Scientist: Which surface of the target does this binder cover?

Colleague: A patch made mostly of loops on a bacterial aldo/keto reductase, where aromatic side chains lie among polar and charged ones. All the structures and binding outcomes here are computed predictions, not measurements.

Scientist: The target sequence is MSNPDSQPGKGTQPRIPLNDGTTMPQLGLGVWRTPADETADIVRYAADAGYLAVDTAAIYKNEEGVGDGLADRPGIYVTTKLWNDDQGYDATMRAFETSLRKLRREVLDLYLIHWPRAAEGRFVETWKAMVALQKDGRVRSIGVSNFRPEDLDRVIAATGVVPAVNQIELHPRFQQRALRAFHEKHGIRTESWSPLGQGQVLEDPVIAEIGRKYGKTPAQVVIRWHLDSGLIVIPKSVTPKRIVENISVFDFALDAEDMRRIAGLDRADGRIGPDPATF

The starting 92-residue minibinder is MKSFFDSPTTPRGRVRAKLEELKDEYGLEFLKKIFKKNDLPIGPAAEKDADLLVSHLLFFVFEALNMDDVDPGADPEDVFEALLEVVEERFL

The two are predicted to dock like this:
């Protein structure tokens, strides 16, 4: 009855090893800006459609909806994130309990520091709280989001614990090659946010041509590019058609020429979101 | 700092131009009110930098447009009208 080889195929999804001995699904559903009163139905629909992971955050104000929608599905991998105002050891402990209660979980799968906020100087103490939560078995994996190499160096030096994941803005026009190389060197997995560049990269002629080659939409090509690049990816959608489309990416793979062409789309000025250095 | 996507010939560039007009006419505190009204976070550098507020607001607007309940091809005029409603409420 189970797939003994866990090979990629229709409806089959790879899991990515993390540096703490666990694994996580490579593809998940992102729920930023998903309306709070629709979130339970949307995540339930996504789980029924085959999604194995959901990514939320305290600031999205929809963690209760995620918890309600997944109440009967304890096997779905859930990520949430600590918001900026709750940085600090004790504040993190309190915010974690609130998030866990809203998610209706006994143990969280992945907990992220949402932004380093380096100028405020509290993220090292925040990371120490994350380490304590993992040691206590309250969260399986701990990671960060929007951390720069210097931010990562500081939390590793202070604790000896390497984040399992760094979730960053990443799409074909902003490929983050230097930071990805840094992650690979340190055993950190890269997870992409805004993986479709807010839709704007989907009009690129290279993406469209590759889509025609495989009979896939531009969005499916870009999501597949994240998967073939070894990235964890969390496309967002609230409609049934897009939810199904975005996971229908395990029946093809990009070849070396496709990957080279997409590599050529990278731009120094391709960032669309806030800069971690100043946010 | 302007993105590649901010060309005047794109929907994003046209929305940016309108936000730049609002910035130039009404200034930093007006932009911050848009963030507050829409429950959007402001970073510490952006608290004092109207150009950063424009860039961040542009990102948040297009994040909303990329949601399925806001068609990815949604008319930038609809986005601009939502911003206009905020302006009229605050400056009349």
């Amino acid at each position: 009855m189970s797939n003994p080889d866990s090979q990629p195929g229709k409806g089959t999804q790879p899991r990515i090893p993390l540096n703490d001995g666990t694994t996580m699904p490579q593809l998940g559903l992102g729920v930023w800006r998903t309306p709070a009163d629709e979130t339970a139905d949307i995540v339930r629909y996504a789980a029924d459609a085959g999604y194995l992971a959901v990514d939320t955050a305290a600031i999205y104000k929809n963690e209760e909806g995620v918890g309600d929608g997944l109440a009967d599905r304890p096997g779905i991998y859930v990520t949430t994130k600590l918001w900026n105002d709750d940085q600090g050891y004790d504040a993190t402990m309190r915010a974690f309990e609130t998030s866990l209660r809203k998610l209706r979980r006994e143990v969280l799968d992945l907990y992220l520091i949402h932004w380093p906020r380096a100028a405020e100087g509290r993220f090292v103490e925040t990371w120490k709280a994350m380490v304590a939560l993992q040691k206590d078995g309250r969260v399986r994996s701990i990671g960060v989001s929007n951390f720069r190499p210097e931010d990562l160096d500081r939390v590793i030096a202070a604790t000896g614990v390497v984040p399992a994941v760094n979730q960053i803005e990443l799409h074909p026009r902003f490929q983050q090659r230097a930071l990805r190389a840094f992650h690979e060197k340190h055993g950190i997995r890269t997870e992409s946010w805004s993986p479709l560049g807010q839709g704007q990269v989907l009009e690129d002629p290279v993406i469209a041509e590759i889509g025609r080659k495989y009979g896939k939409t531009p969005a499916q090509v870009v999501i597949r590019w994240h998967l073939d690049s070894g990235l964890i990816v969390i496309p967002k959608s609230v409609t049934p058609k897009r939810i199904v489309e975005n996971i229908s990416v395990f029946d093809f793979a990009l070849d070396a020429e496709d990957m080279r062409r997409i590599a050529g789309l990278d731009r120094a000025d391709g960032r669309i979101g806030p800069d971690p250095a100043t946010f | 700092m302007k993105s590649f996507f901010d060309s005047p010939t794109t929907p994003r560039g046209r929305v940016r131009a309108k936000l730049e007009e609002l910035k130039d006419e009404y200034g930093l505190e007006f932009l911050k009110k848009i963030f507050k009204k829409n429950d959007l976070p402001i970073g510490p550098a952006a608290e004092k930098d109207a150009d950063l507020l424009v860039s961040h607001l542009l990102f948040f607007v297009f994040e909303a447009l990329n949601m399925d309940d806001v068609d990815p091809g949604a008319d930038p005029e609809d986005v601009f009208e939502a911003l206009l409603e905020v302006v009229e409420e605050r400056f009349l």

Each design builds on the best so far, the incumbent. Take methionine in place of Glu63 in binder helix 4. The glutamate touches the target's Trp32, hydrogen-bonds to Gln198 and forms a salt bridge with Lys236. Might this design be expected to bind more poorly?

Colleague: Yes, poorer binding is expected. The binder sits differently, with Met63 against target Trp83. Methionine has no charge to offer Lys236, which probably removes an anchor.

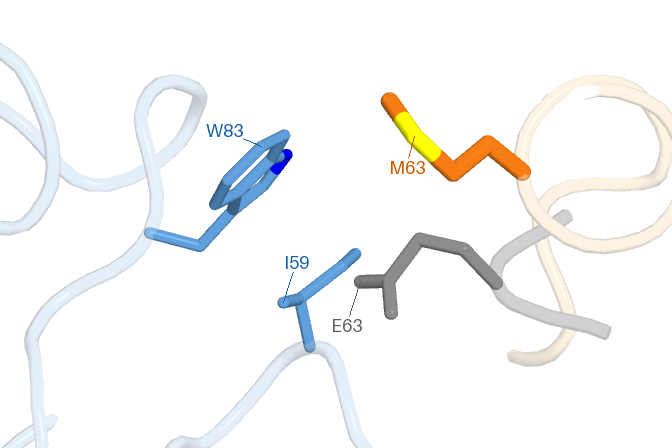
Methionine (orange) in place of Glu63 (gray), with target Ile59 and Trp83 (blue) and the old binder overlaid on the new pose. Here and below, any dashes link polar atoms that lie close in one sampled model; some don't hold up in repeat predictions, and the text doesn't count them.

Scientist: Also in helix 4, Phe59 nestles among the target's Trp32, Trp193, Gln198, Ile272, Gly273 and Pro274, its backbone hydrogen-bonding to Gln198. Would leucine in its place improve on the incumbent?

Colleague: No, a large setback is predicted, with no reliable binding arrangement. Leucine is hydrophobic too, but this pocket seems to need the broad, flat face of a ring.

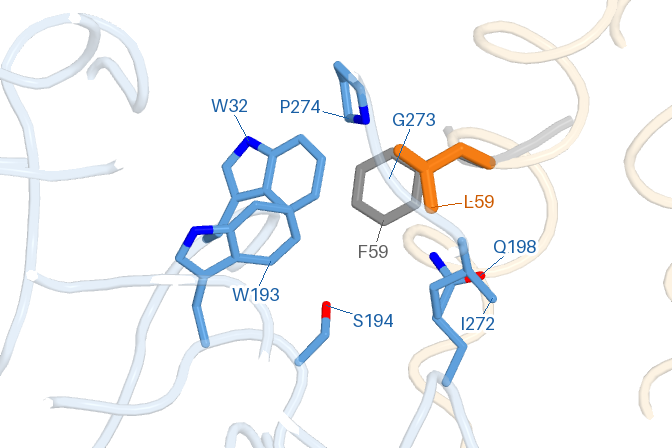
Leucine in place of Phe59, overlaid on the earlier pose beside target Trp32, Trp193 and Pro274.

Scientist: Consider asparagine in place of Glu63, the partner of target Lys236, with serine in place of Asp69, a loop residue without steady contact. Does that outperform the incumbent?

Colleague: No, it is predicted to underperform badly, and its placement is uncertain. Shorter, neutral asparagine cannot keep the salt bridge, though either mutation could be responsible.

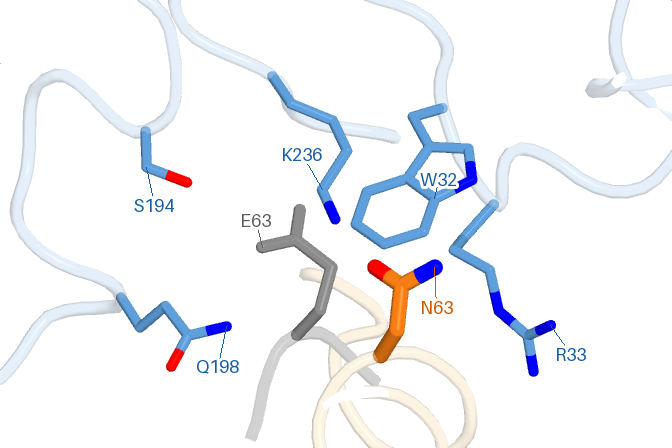
Asparagine in place of Glu63, overlaid on the earlier pose beside target Trp32, Gln198 and Lys236.

Scientist: The binder's loop residue Ser3 hydrogen-bonds to the backbone of target Asp269 and Arg271. What affinity change is expected from lysine in its place, plus valine in place of the pocket-filling Phe59?

Colleague: A large decrease, with no dependable contacts to describe. Valine probably underfills the pocket, and lysine may lose serine's close hydrogen bonds, but their effects aren't separated.

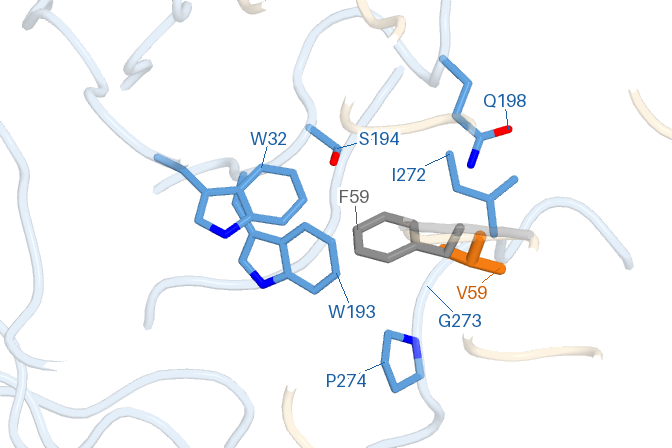
Valine in place of Phe59, with target Trp32, Trp193 and Ile272.

Scientist: Now put tryptophan in place of both the salt-bridging Glu63 and Met67, a loop residue that grazes target Arg33, Pro35, Lys236 and Val238. True or false: this binds less tightly than the incumbent.

Colleague: True; much less tightly, by prediction, and no clear pose emerges. Lost charge and added bulk are both plausible causes.

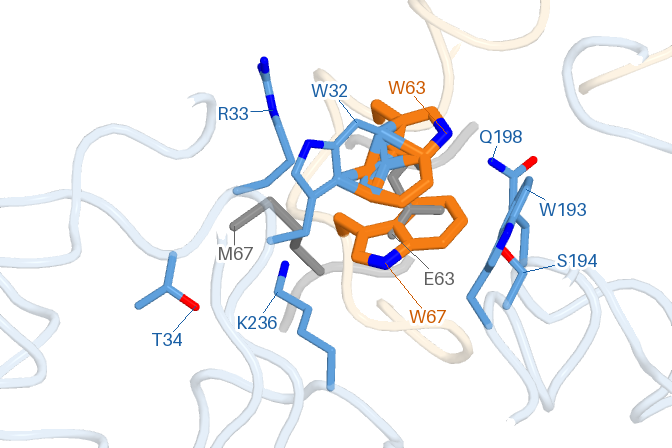
Tryptophans in place of Glu63 and Met67, with target Trp32, Arg33 and Lys236.

Scientist: The binder's loop residue Phe4 rests against target Arg173, Arg267 and Asp269, sharing a backbone hydrogen bond with the aspartate. Tell me plainly whether methionine in its place, with leucine in place of Glu63, helps or harms.

Colleague: It harms predicted binding severely, leaving the interface unresolved. Losing a ring against the arginines may matter, but losing the salt bridge could be enough.

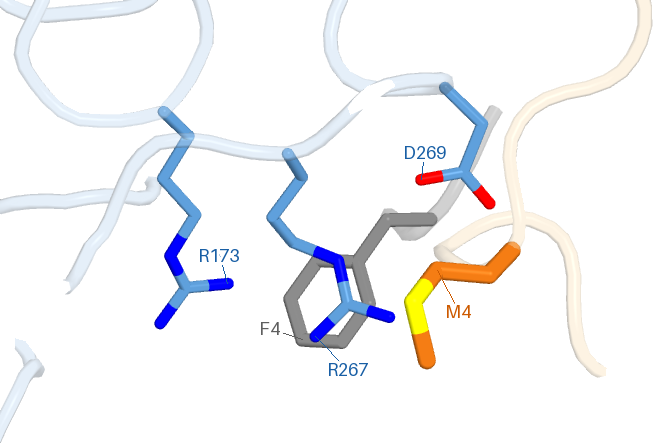
Methionine in place of Phe4, with target Arg173, Arg267 and Asp269.

Scientist: And leucine in place of Glu63 alone, where the glutamate meets target Trp32, Gln198 and Lys236? Might we expect poorer binding?

Colleague: Yes, far poorer binding is expected, without a trustworthy pose. This mutation is damaging by itself. As with methionine, hydrophobic packing apparently cannot replace glutamate's polar bonds.

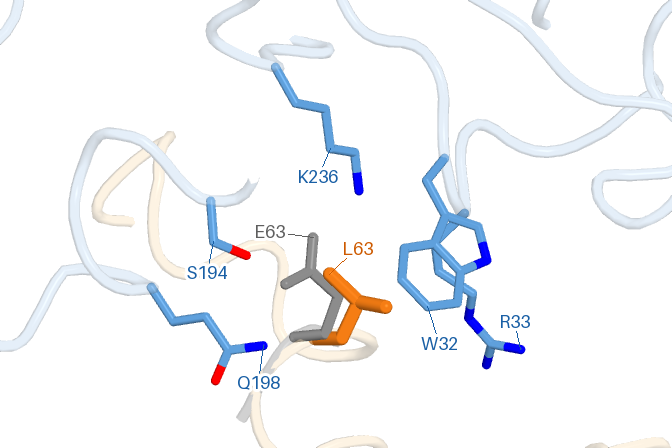
Leucine in place of Glu63, with target Trp32, Gln198 and Lys236.

Scientist: Pro41, in a binder loop, lies against target Trp83 and Phe279. Would methionine in its place, with asparagine in place of Phe59 in the pocket, improve our hit?

Colleague: No, the prediction is a major setback, with no settled placement. Small, polar asparagine seems ill suited to a tryptophan-lined pocket; methionine's share is unknown.

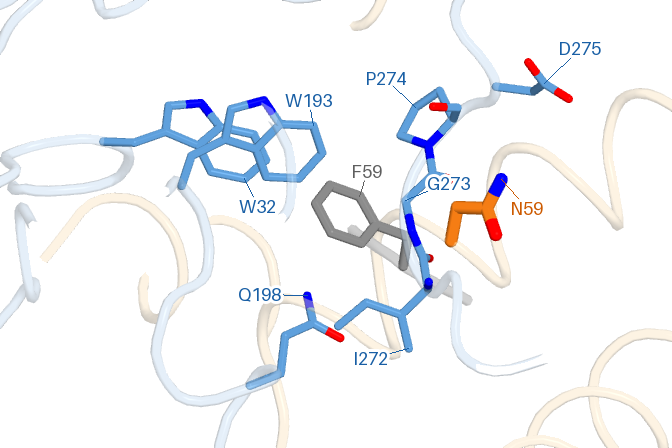
Asparagine in place of Phe59, overlaid on the earlier pose beside target Trp32, Trp193 and Pro274.

Scientist: Binder Asp69 has no lasting target partner in the incumbent. Does a design with tryptophan in its place perform better?

Colleague: No, it is predicted to do far worse and cannot be placed reliably. The old contacts don't explain why.

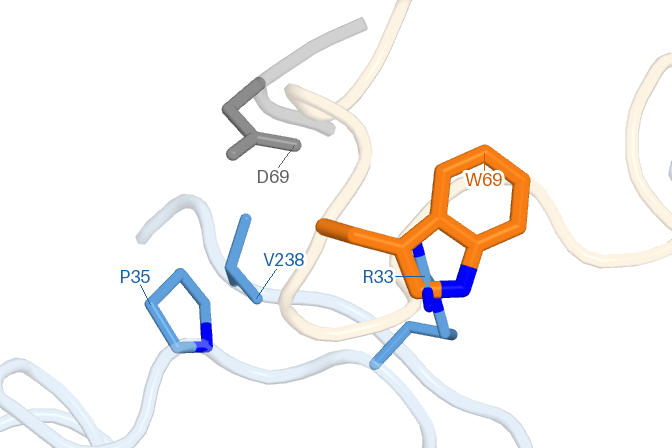
Tryptophan in place of Asp69, overlaid on the earlier pose beside target Arg33, Pro35 and Val238.

Scientist: What is the expected affinity change for aspartate in place of Phe59, whose ring meets target Trp32 and Trp193?

Colleague: A steep decrease is expected, and no convincing complex forms. Burying a charge among largely nonpolar groups is probably costly, on top of losing the ring.

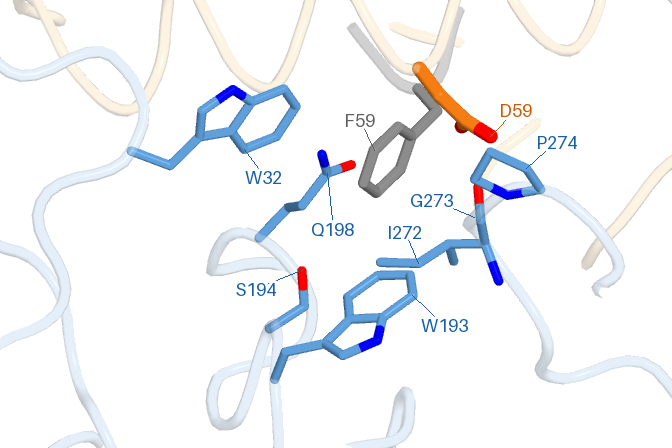
Aspartate in place of Phe59, overlaid on the earlier pose beside target Trp32, Trp193 and Ile272.

Scientist: True or false: histidine in place of Phe59, in that same pocket, makes binding less tight.

Colleague: True, predicted binding is weaker and the pose doubtful, though the loss is smaller than with leucine or aspartate. Histidine's flat ring may partly imitate phenylalanine, despite being smaller and more polar.

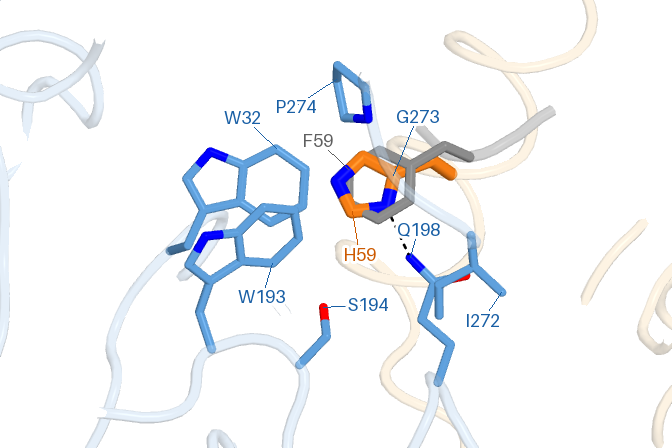
Histidine in place of Phe59, with target Trp32, Trp193 and Gln198.

Scientist: Take glutamine in place of Phe59 and alanine in place of Glu63; both originals touch target Trp32 and Gln198. Plainly, does that help or harm?

Colleague: It harms modelled binding greatly, and the binder finds no definite position. Presumably it misses both ring and salt bridge. The starting design remains the incumbent.

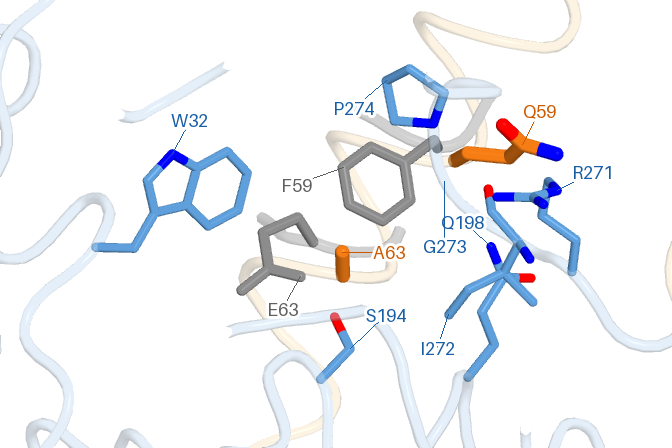
Glutamine in place of Phe59 and alanine in place of Glu63, with target Trp32, Gln198 and Ile272.

Scientist: Gly43, in a binder loop, only brushes target Arg117 and Phe279. Might serine in its place be expected to weaken binding?

Colleague: No; it is predicted to bind far better and becomes the incumbent. Ser43 hydrogen-bonds to the backbone of target Thr278 and rests against Phe279, so its small hydroxyl-bearing side chain probably fastens this loop. Elsewhere, binder Phe5 gains target Val201, binder Asn66 bonds to target Lys236, and binder Met67 meets target Gln198, while binder Asp68 releases target Ser237 and Val238.

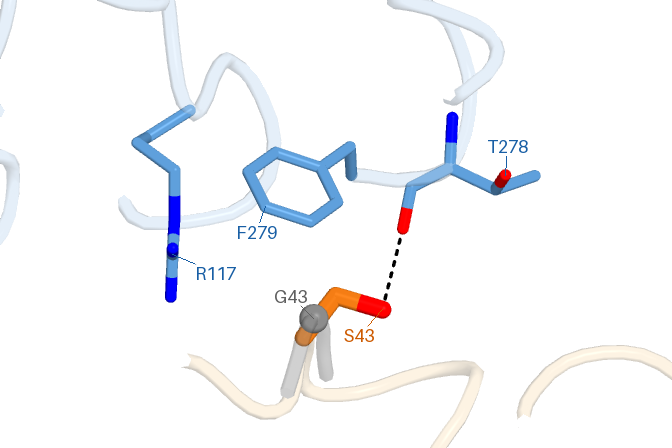
Serine in place of Gly43, with target Arg117, Thr278 and Phe279.

Scientist: With Ser43 carried forward, the binder's loop residue Asp71 forms a salt bridge with target Arg242. What affinity change is expected from alanine in its place?

Colleague: None to speak of, so the incumbent stays. Ala71 just grazes target Glu203. New hydrogen bonds, from binder Arg12 to target Gln198 and binder Gly73's backbone to target Glu203, may offset the lost bridge and some lost packing nearby.

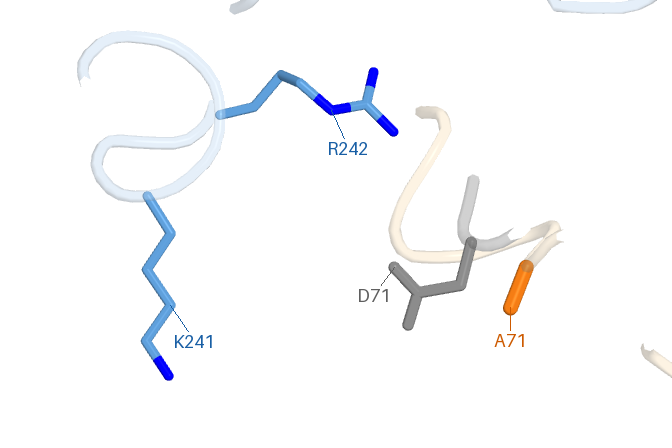
Alanine in place of Asp71, with target Lys241 and Arg242.

Scientist: Consider tryptophan in place of Ser3, which bonds to the backbone of target Asp269 and Arg271. True or false: it binds less tightly.

Colleague: True, with a large predicted loss. Trp3 merely skims target Gln200, binder Phe4 loses target Asp269, and binder Phe5 loses target His171. The bulky ring seems to dislodge its neighbours as well as forfeiting serine's bonds.

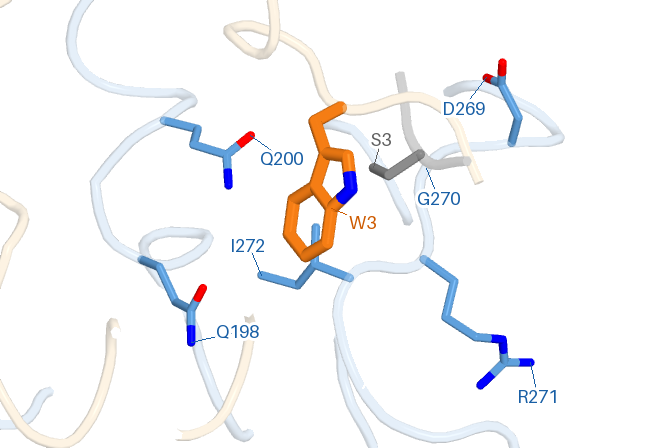
Tryptophan in place of Ser3, with target Gln200, Asp269 and Arg271.

Scientist: Arg12, in binder helix 1, leans on target Gln200 and Ile272, and binder Pro41 on target Trp83 and Phe279. Would threonine in place of each improve on the incumbent?

Colleague: No, a setback is predicted. Thr41 keeps both partners, but Thr12 has no steady contact. The binder's N-terminal loop also trades contacts with target Arg173, Arg267 and Arg271 for Glu203 and Gly199. Losing arginine's reach may be the cause, though neither mutation is isolated.

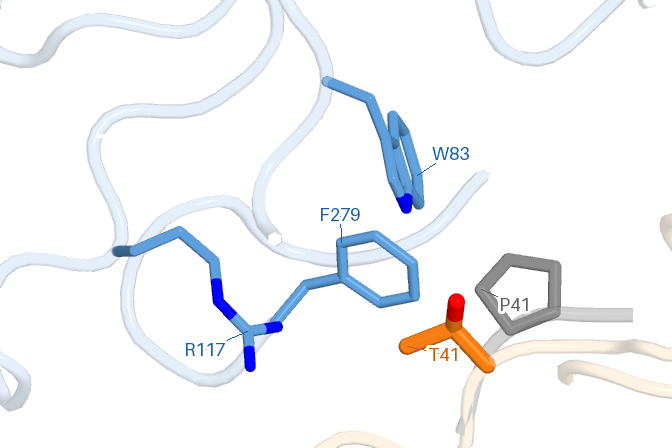
Threonine in place of Pro41, with target Trp83, Arg117 and Phe279.

Scientist: Take alanine in place of Leu65 in binder helix 4, and glutamate in place of Ala82 in helix 5. Neither original steadily touches the target. Does this outperform the incumbent?

Colleague: Yes, by a wide predicted margin, so both mutations are kept. Neither new residue makes steady contact, but binder Asp69 gains hydrogen bonds to target Thr239, and binder Pro72 meets target Glu203. Binder Asp39 loses its salt bridge to target Lys61, and binder Met67 leaves target Gln198. The loop after helix 4 may settle differently, but the contacts don't establish why, or which mutation matters.

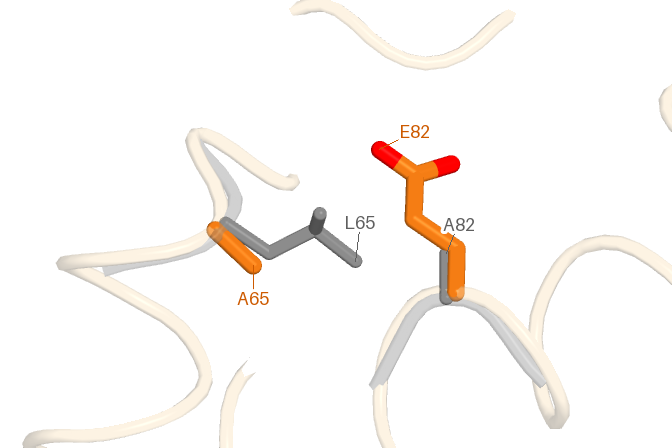
Alanine in place of Leu65 and glutamate in place of Ala82, with no target residue near enough to draw.

Scientist: Which design is best overall?

Colleague: That one, carrying Ser43, Ala65 and Glu82. It is predicted to bind far better than the start, with a confidently modelled interface. Its sequence is MKSFFDSPTTPRGRVRAKLEELKDEYGLEFLKKIFKKNDLPISPAAEKDADLLVSHLLFFVFEAANMDDVDPGADPEDVFEELLEVVEERFL

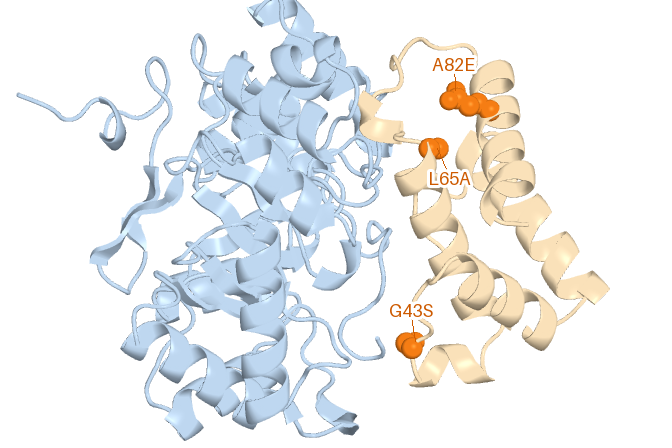
The final complex, with the target pale blue, the binder pale orange and the mutated side chains as orange spheres.

Scientist: So what does this target want from a binder?

Colleague: The predictions favor phenylalanine at binder position 59, against target Trp32 and Trp193, and glutamate at 63, reaching target Gln198 and Lys236. Around that core, they favor small hydrogen-bonding serines at 3 and 43 to grip the target's backbone. The binder's Phe4, Phe5, Arg12 and Pro41 supply further packing, though none is varied alone, and its Asp69 ends up bonding to the target's Ser237 to Thr239 loop. Ala65 and Glu82 are favored together, apparently indirectly.

They disfavor aliphatic or polar replacements at binder position 59, uncharged ones at 63, and tryptophan at 3 or 69. Salt bridges differ in worth: Asp71's looks dispensable, while Glu63's looks like one to keep.